# Editing a minibinder against a bacterial oxidase-like protein

The target was a bacterial protein annotated as containing a putative pyridoxamine 5'-phosphate oxidase domain.

Target sequence: MLNSEIEKIVRGYINSTLHLSLATVSNNRPWVCEVHFAYDKSLNLYFISKHSTRHAQEIFTNSNVAGNIIKQHEKDELPAGIYFEGTATKIMASNAEVELYSQGTGRDIEMVHHWLDDKQNPSSMFRILVKNWAIFGNFDGKGMNKYQLGWSE

Starting minibinder, 88 residues: GNAKLVDALLAQDQAHLNELADYLLKNAKDKKEVEKQVALMRQLMKAFKKQLKKMAKKGASQAEIFEAVDSFDDKMSKVYNKGEKYAR

Structure prediction before any mutation:
């Protein structure tokens, strides 16, 4: 499968879903949560979380993350989805990134500003720089397969 | 202690600042105004590094560190947003 074909499938899953499952790690112990996300043209992923959440606390000292984006399928369909790994970091969200998040998640932009401006229980925007994508599914009727798309930094 | 946390947070913010500054400089419509805003961003970062390292030395709690981080992120975003008006 060509890299351009793999990327098209990844973009299809990202565009059709609103949540990702995010895995974080601290002290050799994994954790998993669900976050709403937006994405940019380079397939960077964005989410907002309170600093007090376990995944945010873990990201602050260990940027290594993995996750998946799975579309629920009907009982008689073969499974398909994507996995990813990369680095997540807190960012200083610009107006452009706030707009990106609001449009991608459907959240009202004033609500997004309110979350980021909350002094009582502060939140930040996080960006995932994806290093590797893996896709799985029954592509072109050739049976279940897994393909990878990655770029090194 | 919290010295390791502070070092990680500062490294992340410095890397993100470099990306934001590079974007503004590459896309500057008013190069002089963009350069002024980038200089302010760098001044804010330098002061923030000094503040956070001092807090870590004095045994500041994680909650105190994150309050400082949140306040800094807000200030930096405002400076960047002004710079962006002179870019694109």
């Amino acid at each position: 499968m060509l890299n351009s074909e793999i990327e098209k499938i990844v973009r299809g899953y990202i565009n059709s879903t609103l949540h990702l499952s995010l895995a974080t790690v601290s002290n050799n112990r994994p954790w998993v949560c669900e976050v709403h996300f937006a994405y940019d043209k380079s397939l960077n992923l964005y989410f907002i979380s309170k600093h007090s959440t376990r995944h945010a606390q873990e990201i602050f000292t260990n940027s290594n993350v993995a996750g998946n984006i799975i579309k629920q399928h009907e009982k008689d369909e073969l499974p398909a989805g994507i996995y990813f790994e990369g680095t997540a970091t807190k960012i200083m969200a610009s107006n452009a990134e706030v707009e990106l998040y609001s449009q991608g998640t459907g959240r009202d932009i004033e609500m997004v500003h309110h979350w980021l401006d909350d002094k009582q229980n502060p939140s930040s925007m996080f960006r995932i720089l994806v290093k590797n994508w893996a896709i799985f599914g029954n592509f072109d009727g050739k049976g279940m397969n897994k393909y990878q798309l990655g770029w090194s930094e | 202690g919290n010295a390791k946390l502070v070092d990680a947070l500062l490294a992340q913010d410095q890397a993100h600042l470099n990306e934001l500054a590079d974007y503004l400089l590459k896309n500057a419509k008013d190069k002089k105004e963009v350069e002024k805003q980038v200089a302010l961003m760098r001044q804010l970062m330098k002061a923030f590094k000094k503040q956070l390292k001092k807090m870590a030395k004095k045994g500041a709690s994680q909650a105190e560190i994150f309050e400082a981080v949140d306040s800094f992120d807000d200030k930096m975003s405002k400076v960047y947003n002004k710079g962006e008006k002179y870019a694109r």

The site centred on a strand and loop spanning target residues T89 to N95, with F60, K119 and R127 nearby. The binder met it with helices 1 and 3. All structures and binding outcomes here were computed predictions, not measurements.

## 1. D70A

Binder D70, in helix 3, formed a salt bridge with target K119 and rested against P122. D70A was predicted to be a large improvement and became the working design. Alanine kept the P122 contact, and binder N81 gained packing against target S94. Burying a carboxylate may have cost more than the salt bridge repaid.

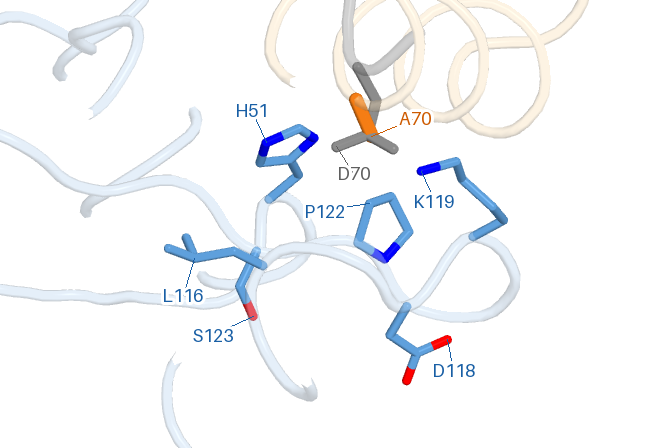
D70A near target K119 and P122, with the old side chain gray, the new one orange and target residues blue. In every panel, a dashed line is a polar contact in that particular model; some don't hold up in repeat predictions, and the text doesn't count them.

## 2. L17R/S77T

Binder L17, in helix 1, grazed target M92, while S77, in helix 3, hydrogen-bonded to the target's A93 backbone. With L17R/S77T, the modelled binder appeared to bind far less tightly. No reliable pose emerged, so neither edit could be singled out.

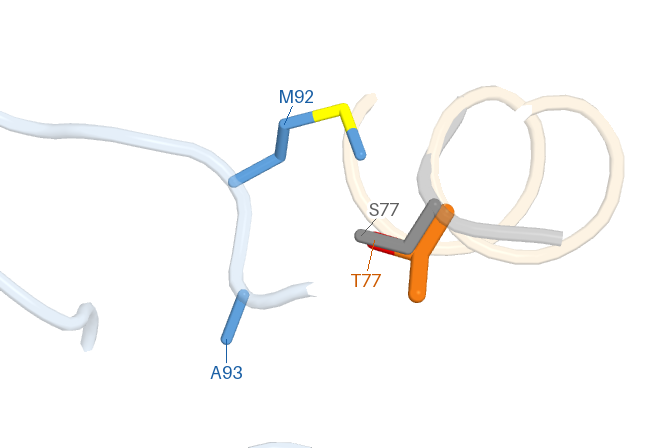
S77T beside target M92 and A93.

## 3. D13N

In helix 1, binder D13 formed a salt bridge with target K90. D13N made predicted binding much worse. Asparagine still hydrogen-bonded to K90, but binder D73 and N81 lost packing against target M92 and S94, respectively. Since the two side chains are similar in shape, the negative charge probably mattered.

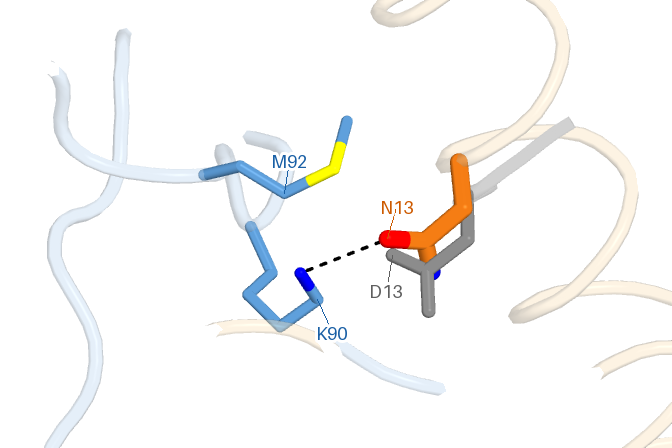
D13N beside target K90 and M92.

## 4. H16F

Binder H16, in helix 1, lay against target I91 and M92 and hydrogen-bonded to the M92 backbone. Introducing H16F brought a steep decline in computed binding. The variant could not be placed with confidence. Phenylalanine's ring cannot make that hydrogen bond, a plausible cause.

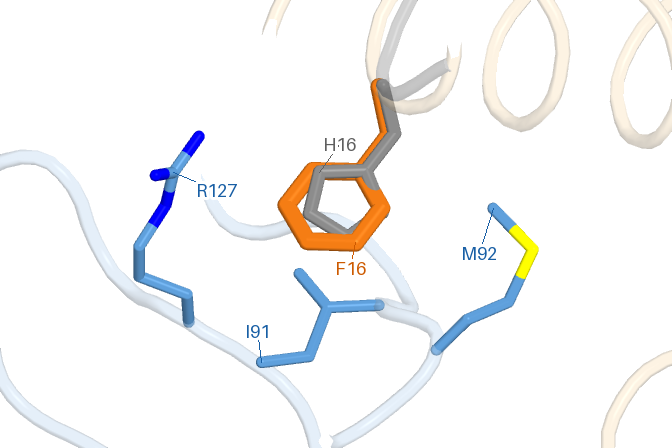
H16F near target I91, M92 and R127.

## 5. F66R/V69W

In binder helix 3, F66 touched target H51 and F60, and V69 touched target H51 and K90. Against the working design, the predicted outcome for F66R/V69W was a large loss. The pose was uncertain. Added charge, added bulk or both may have disrupted a snug patch.

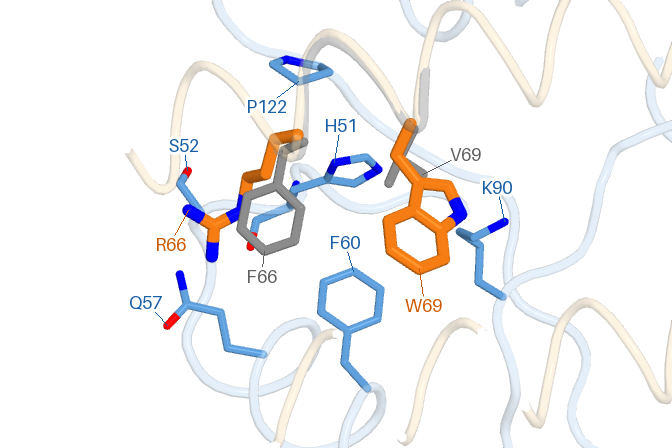
F66R/V69W laid onto the earlier design's pose, near target H51, F60 and K90.

## 6. E19D/N81R

Binder E19, in helix 1, paired with target R127. Binder N81, in helix 3, touched target S94 and hydrogen-bonded to N95's side chain and backbone. After E19D/N81R, predicted affinity was far lower. No dependable pose resulted. Aspartate may have fallen short of R127, or arginine may have fitted the loop poorly.

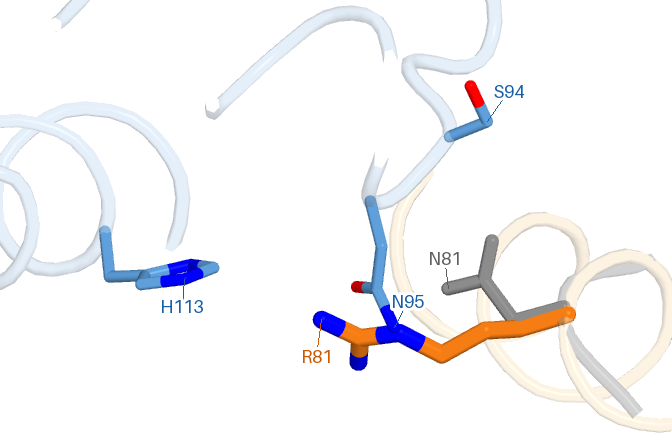
N81R laid onto the earlier design's pose, near target S94, N95 and H113.

## 7. Q62R

Binder Q62, in helix 3, only brushed target Q57. Q62R was predicted to be a wash and was not kept. Arginine gained a hydrogen bond to Q57, perhaps worth little in competition with water.

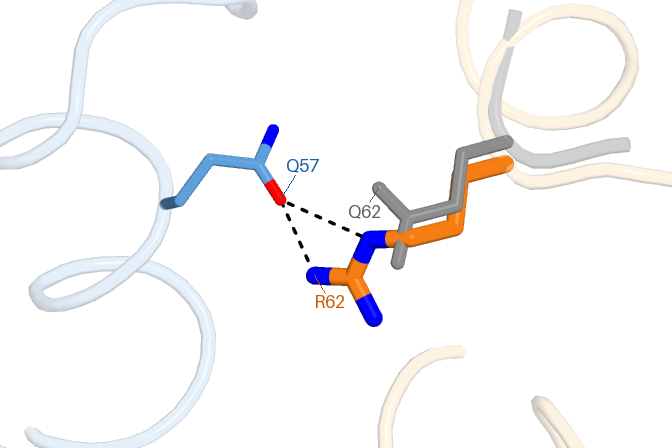
Q62R beside target Q57.

## 8. L9Y/Q12H

In binder helix 1, L9 leaned on target F60, while Q12 touched target F60 and T89 and hydrogen-bonded to the I59 and F60 backbones. With L9Y/Q12H, the binder was expected to bind less tightly.

Tyrosine kept F60, reached target K90 and hydrogen-bonded to target H51, while histidine bonded to the K90 backbone. However, binder F66 lost its packing against F60, as did V69 against K90. The new contacts may have displaced better ones.

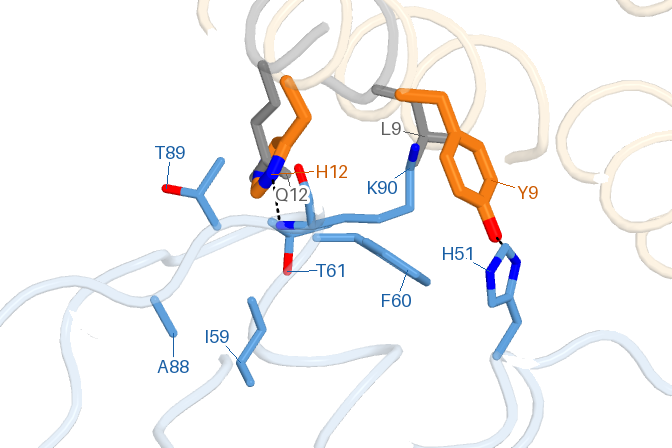
L9Y/Q12H among target H51, I59, F60, T89 and K90.

## 9. E19K

This variant reversed the charge of binder E19, the salt-bridge partner of target R127. E19K made computed binding far worse. Lysine put a positive charge close to R127, probably turning attraction into repulsion.

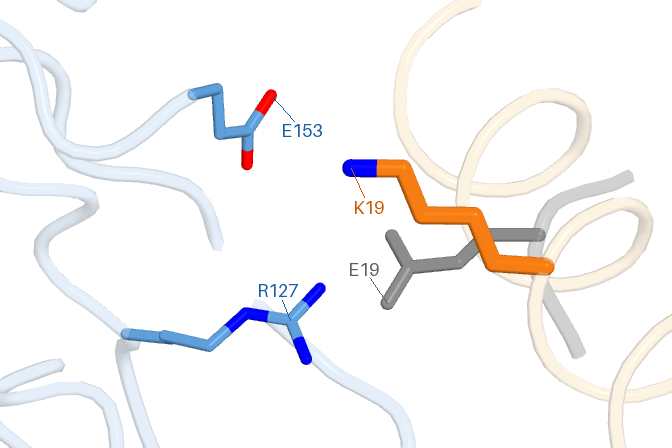
E19K near target R127 and E153.

## 10. N81Q

Binder N81 sat against target S94 and N95, hydrogen-bonding to the latter's backbone and side chain. Introducing N81Q gave a sharp decline in predicted binding. Glutamine still bonded to the N95 side chain but lost the backbone bond and S94 contact, although binder Q12 gained a bond to the target's K90 backbone. One extra methylene apparently spoiled the fit.

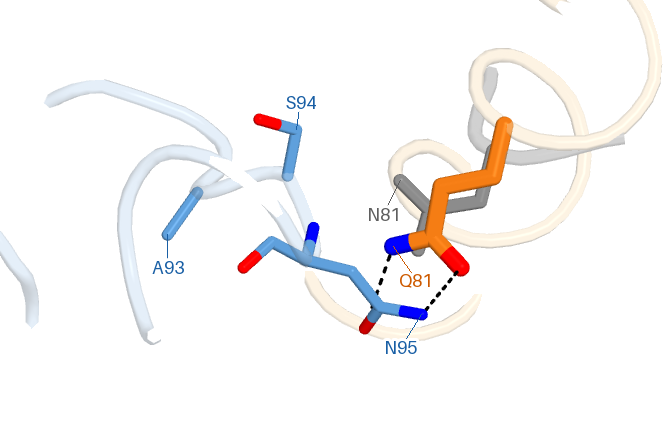
N81Q beside target A93, S94 and N95.

## 11. D73H/S77W

In binder helix 3, D73 formed a salt bridge with target K90 and touched M92, while S77 bonded to the target's A93 backbone. Relative to the working design, the computed outcome for D73H/S77W was a heavy loss. Removing the charge or adding bulk could have been responsible, but there was no trustworthy pose to check.

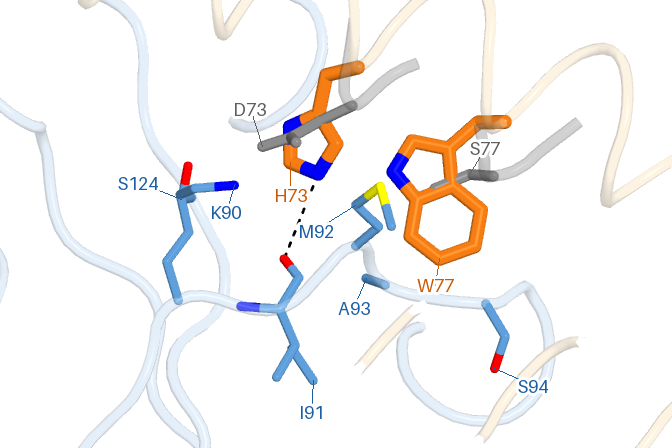
D73H/S77W near target K90, M92, A93 and S124.

## 12. Q62K/M76V

In binder helix 3, Q62 skimmed target Q57 and M76 pressed against target M92. After Q62K/M76V, predicted affinity was much higher, and both edits joined D70A in the working design.

Lysine hydrogen-bonded to Q57, valine kept the M92 contact, and binder A70 gained packing against target K119. Q62R had made a similar bond without benefit, hinting at a role for the compact valine, but neither edit was tested alone.

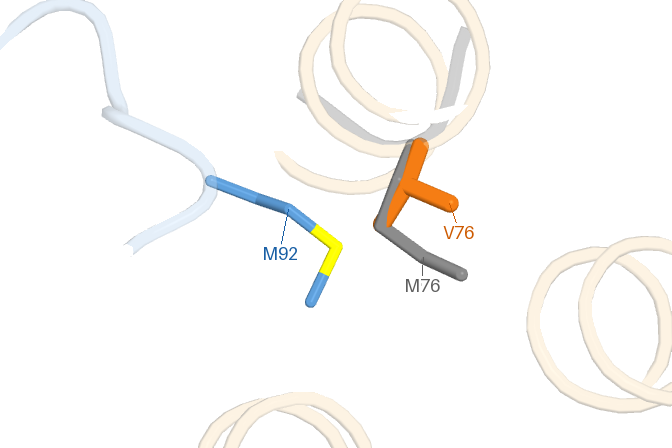
M76V beside target M92.

## 13. A8G/Q12N

In binder helix 1, A8 touched target T61, while Q12 contacted target F60 and T89 and bonded to the I59 and F60 backbones. A8G/Q12N was predicted to be an improvement, and both edits were carried forward.

Glycine only grazed F60, and asparagine settled against target K90, bonding to its backbone. Histidine had also made that bond in variant 8, so the contacts did not clearly explain the gain.

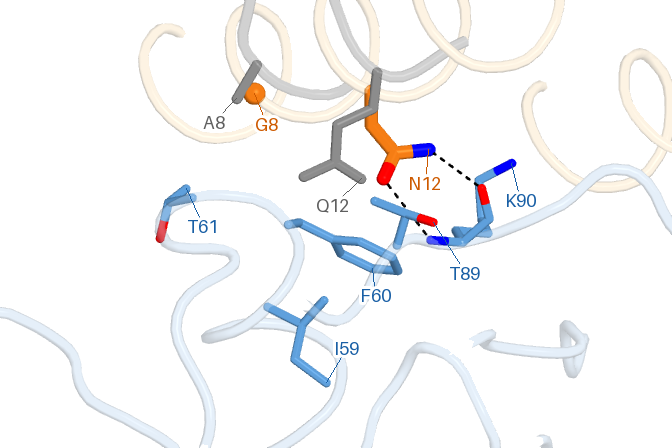
A8G/Q12N near target F60, T61, T89 and K90.

## 14. L5R/Y80Q

Binder L5, in helix 1, rested on target F60, and binder Y80, in helix 3, on target S94. With L5R/Y80Q, the modelled binder appeared to bind much less tightly. No convincing pose was found. Either polar replacement may have cost useful packing.

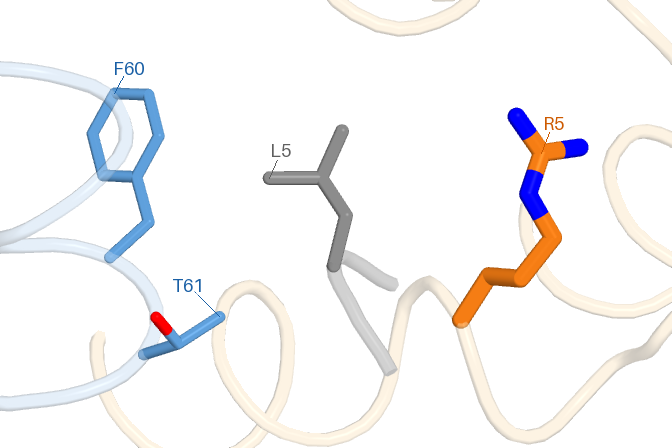
L5R laid onto the earlier design's pose, near target F60 and T61.

## 15. L20M/E67Q

Binder L20, in helix 1, scarcely reached target M92, and binder E67, in helix 3, brushed target K119 and P122. L20M/E67Q left predicted binding about the same and was not kept. Methionine packed against M92 and binder K4 met target T61, while glutamine stayed peripheral. These edge contacts seemed to add little.

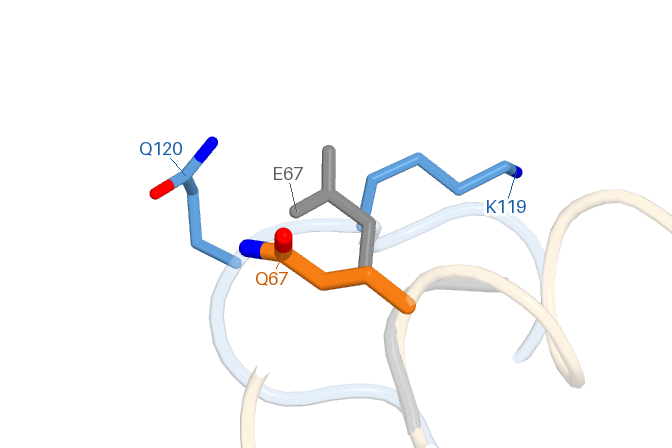
E67Q near target K119 and Q120.

## 16. L9I/S77W

Binder L9 touched target F60, and binder S77 bonded to the target's A93 backbone. Introducing L9I/S77W produced a decline in predicted binding.

Both contacts survived, but their surroundings shifted. Binder F66, D73 and Y80 lost contacts with target F60, S124 and S94, respectively, while binder L5 reached target Q57 and F66 reached target S52. Either new shape may have nudged the helices out of position.

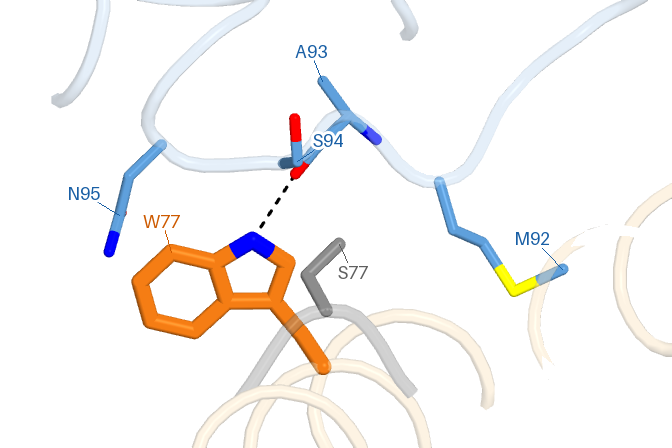
S77W beside target M92, A93, S94 and N95.

## What this target wants

The best design carried A8G/Q12N/Q62K/D70A/M76V and was predicted to bind far better than the starting one.

Final sequence: GNAKLVDGLLANDQAHLNELADYLLKNAKDKKEVEKQVALMRQLMKAFKKQLKKMAKKGASKAEIFEAVASFDDKVSKVYNKGEKYAR

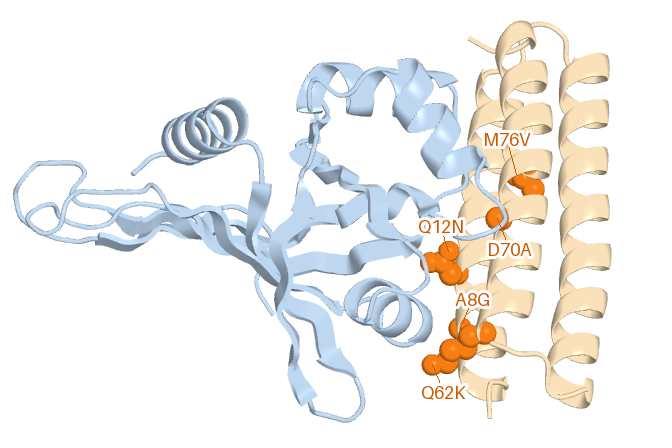
The final complex, with the target pale blue, the binder pale orange and side chains that differ from the start as orange spheres.

The predictions favored acidic binder residues facing two target charges: D13 opposite K90 and E19 opposite R127. Binder D73 also paired with K90, though it was never edited alone. At binder position 70, alanine was preferred to aspartate despite the lost salt bridge.

Along the target's I91 to N95 loop, they favored precisely fitted hydrogen bonds from binder H16 and N81, and possibly a small serine at 77. Hydrophobic side chains covered target F60 (binder L5, L9 and F66) and M92 (binder F72 and V76). Binder G8 with N12, and K62 with V76, were supported only as pairs.

The clearest edits to avoid were neutralizing D13, reversing E19's charge, making H16 nonpolar and lengthening N81. Paired edits also cautioned against arginine beside target F60 and extra bulk at binder positions 9, 69 and 77.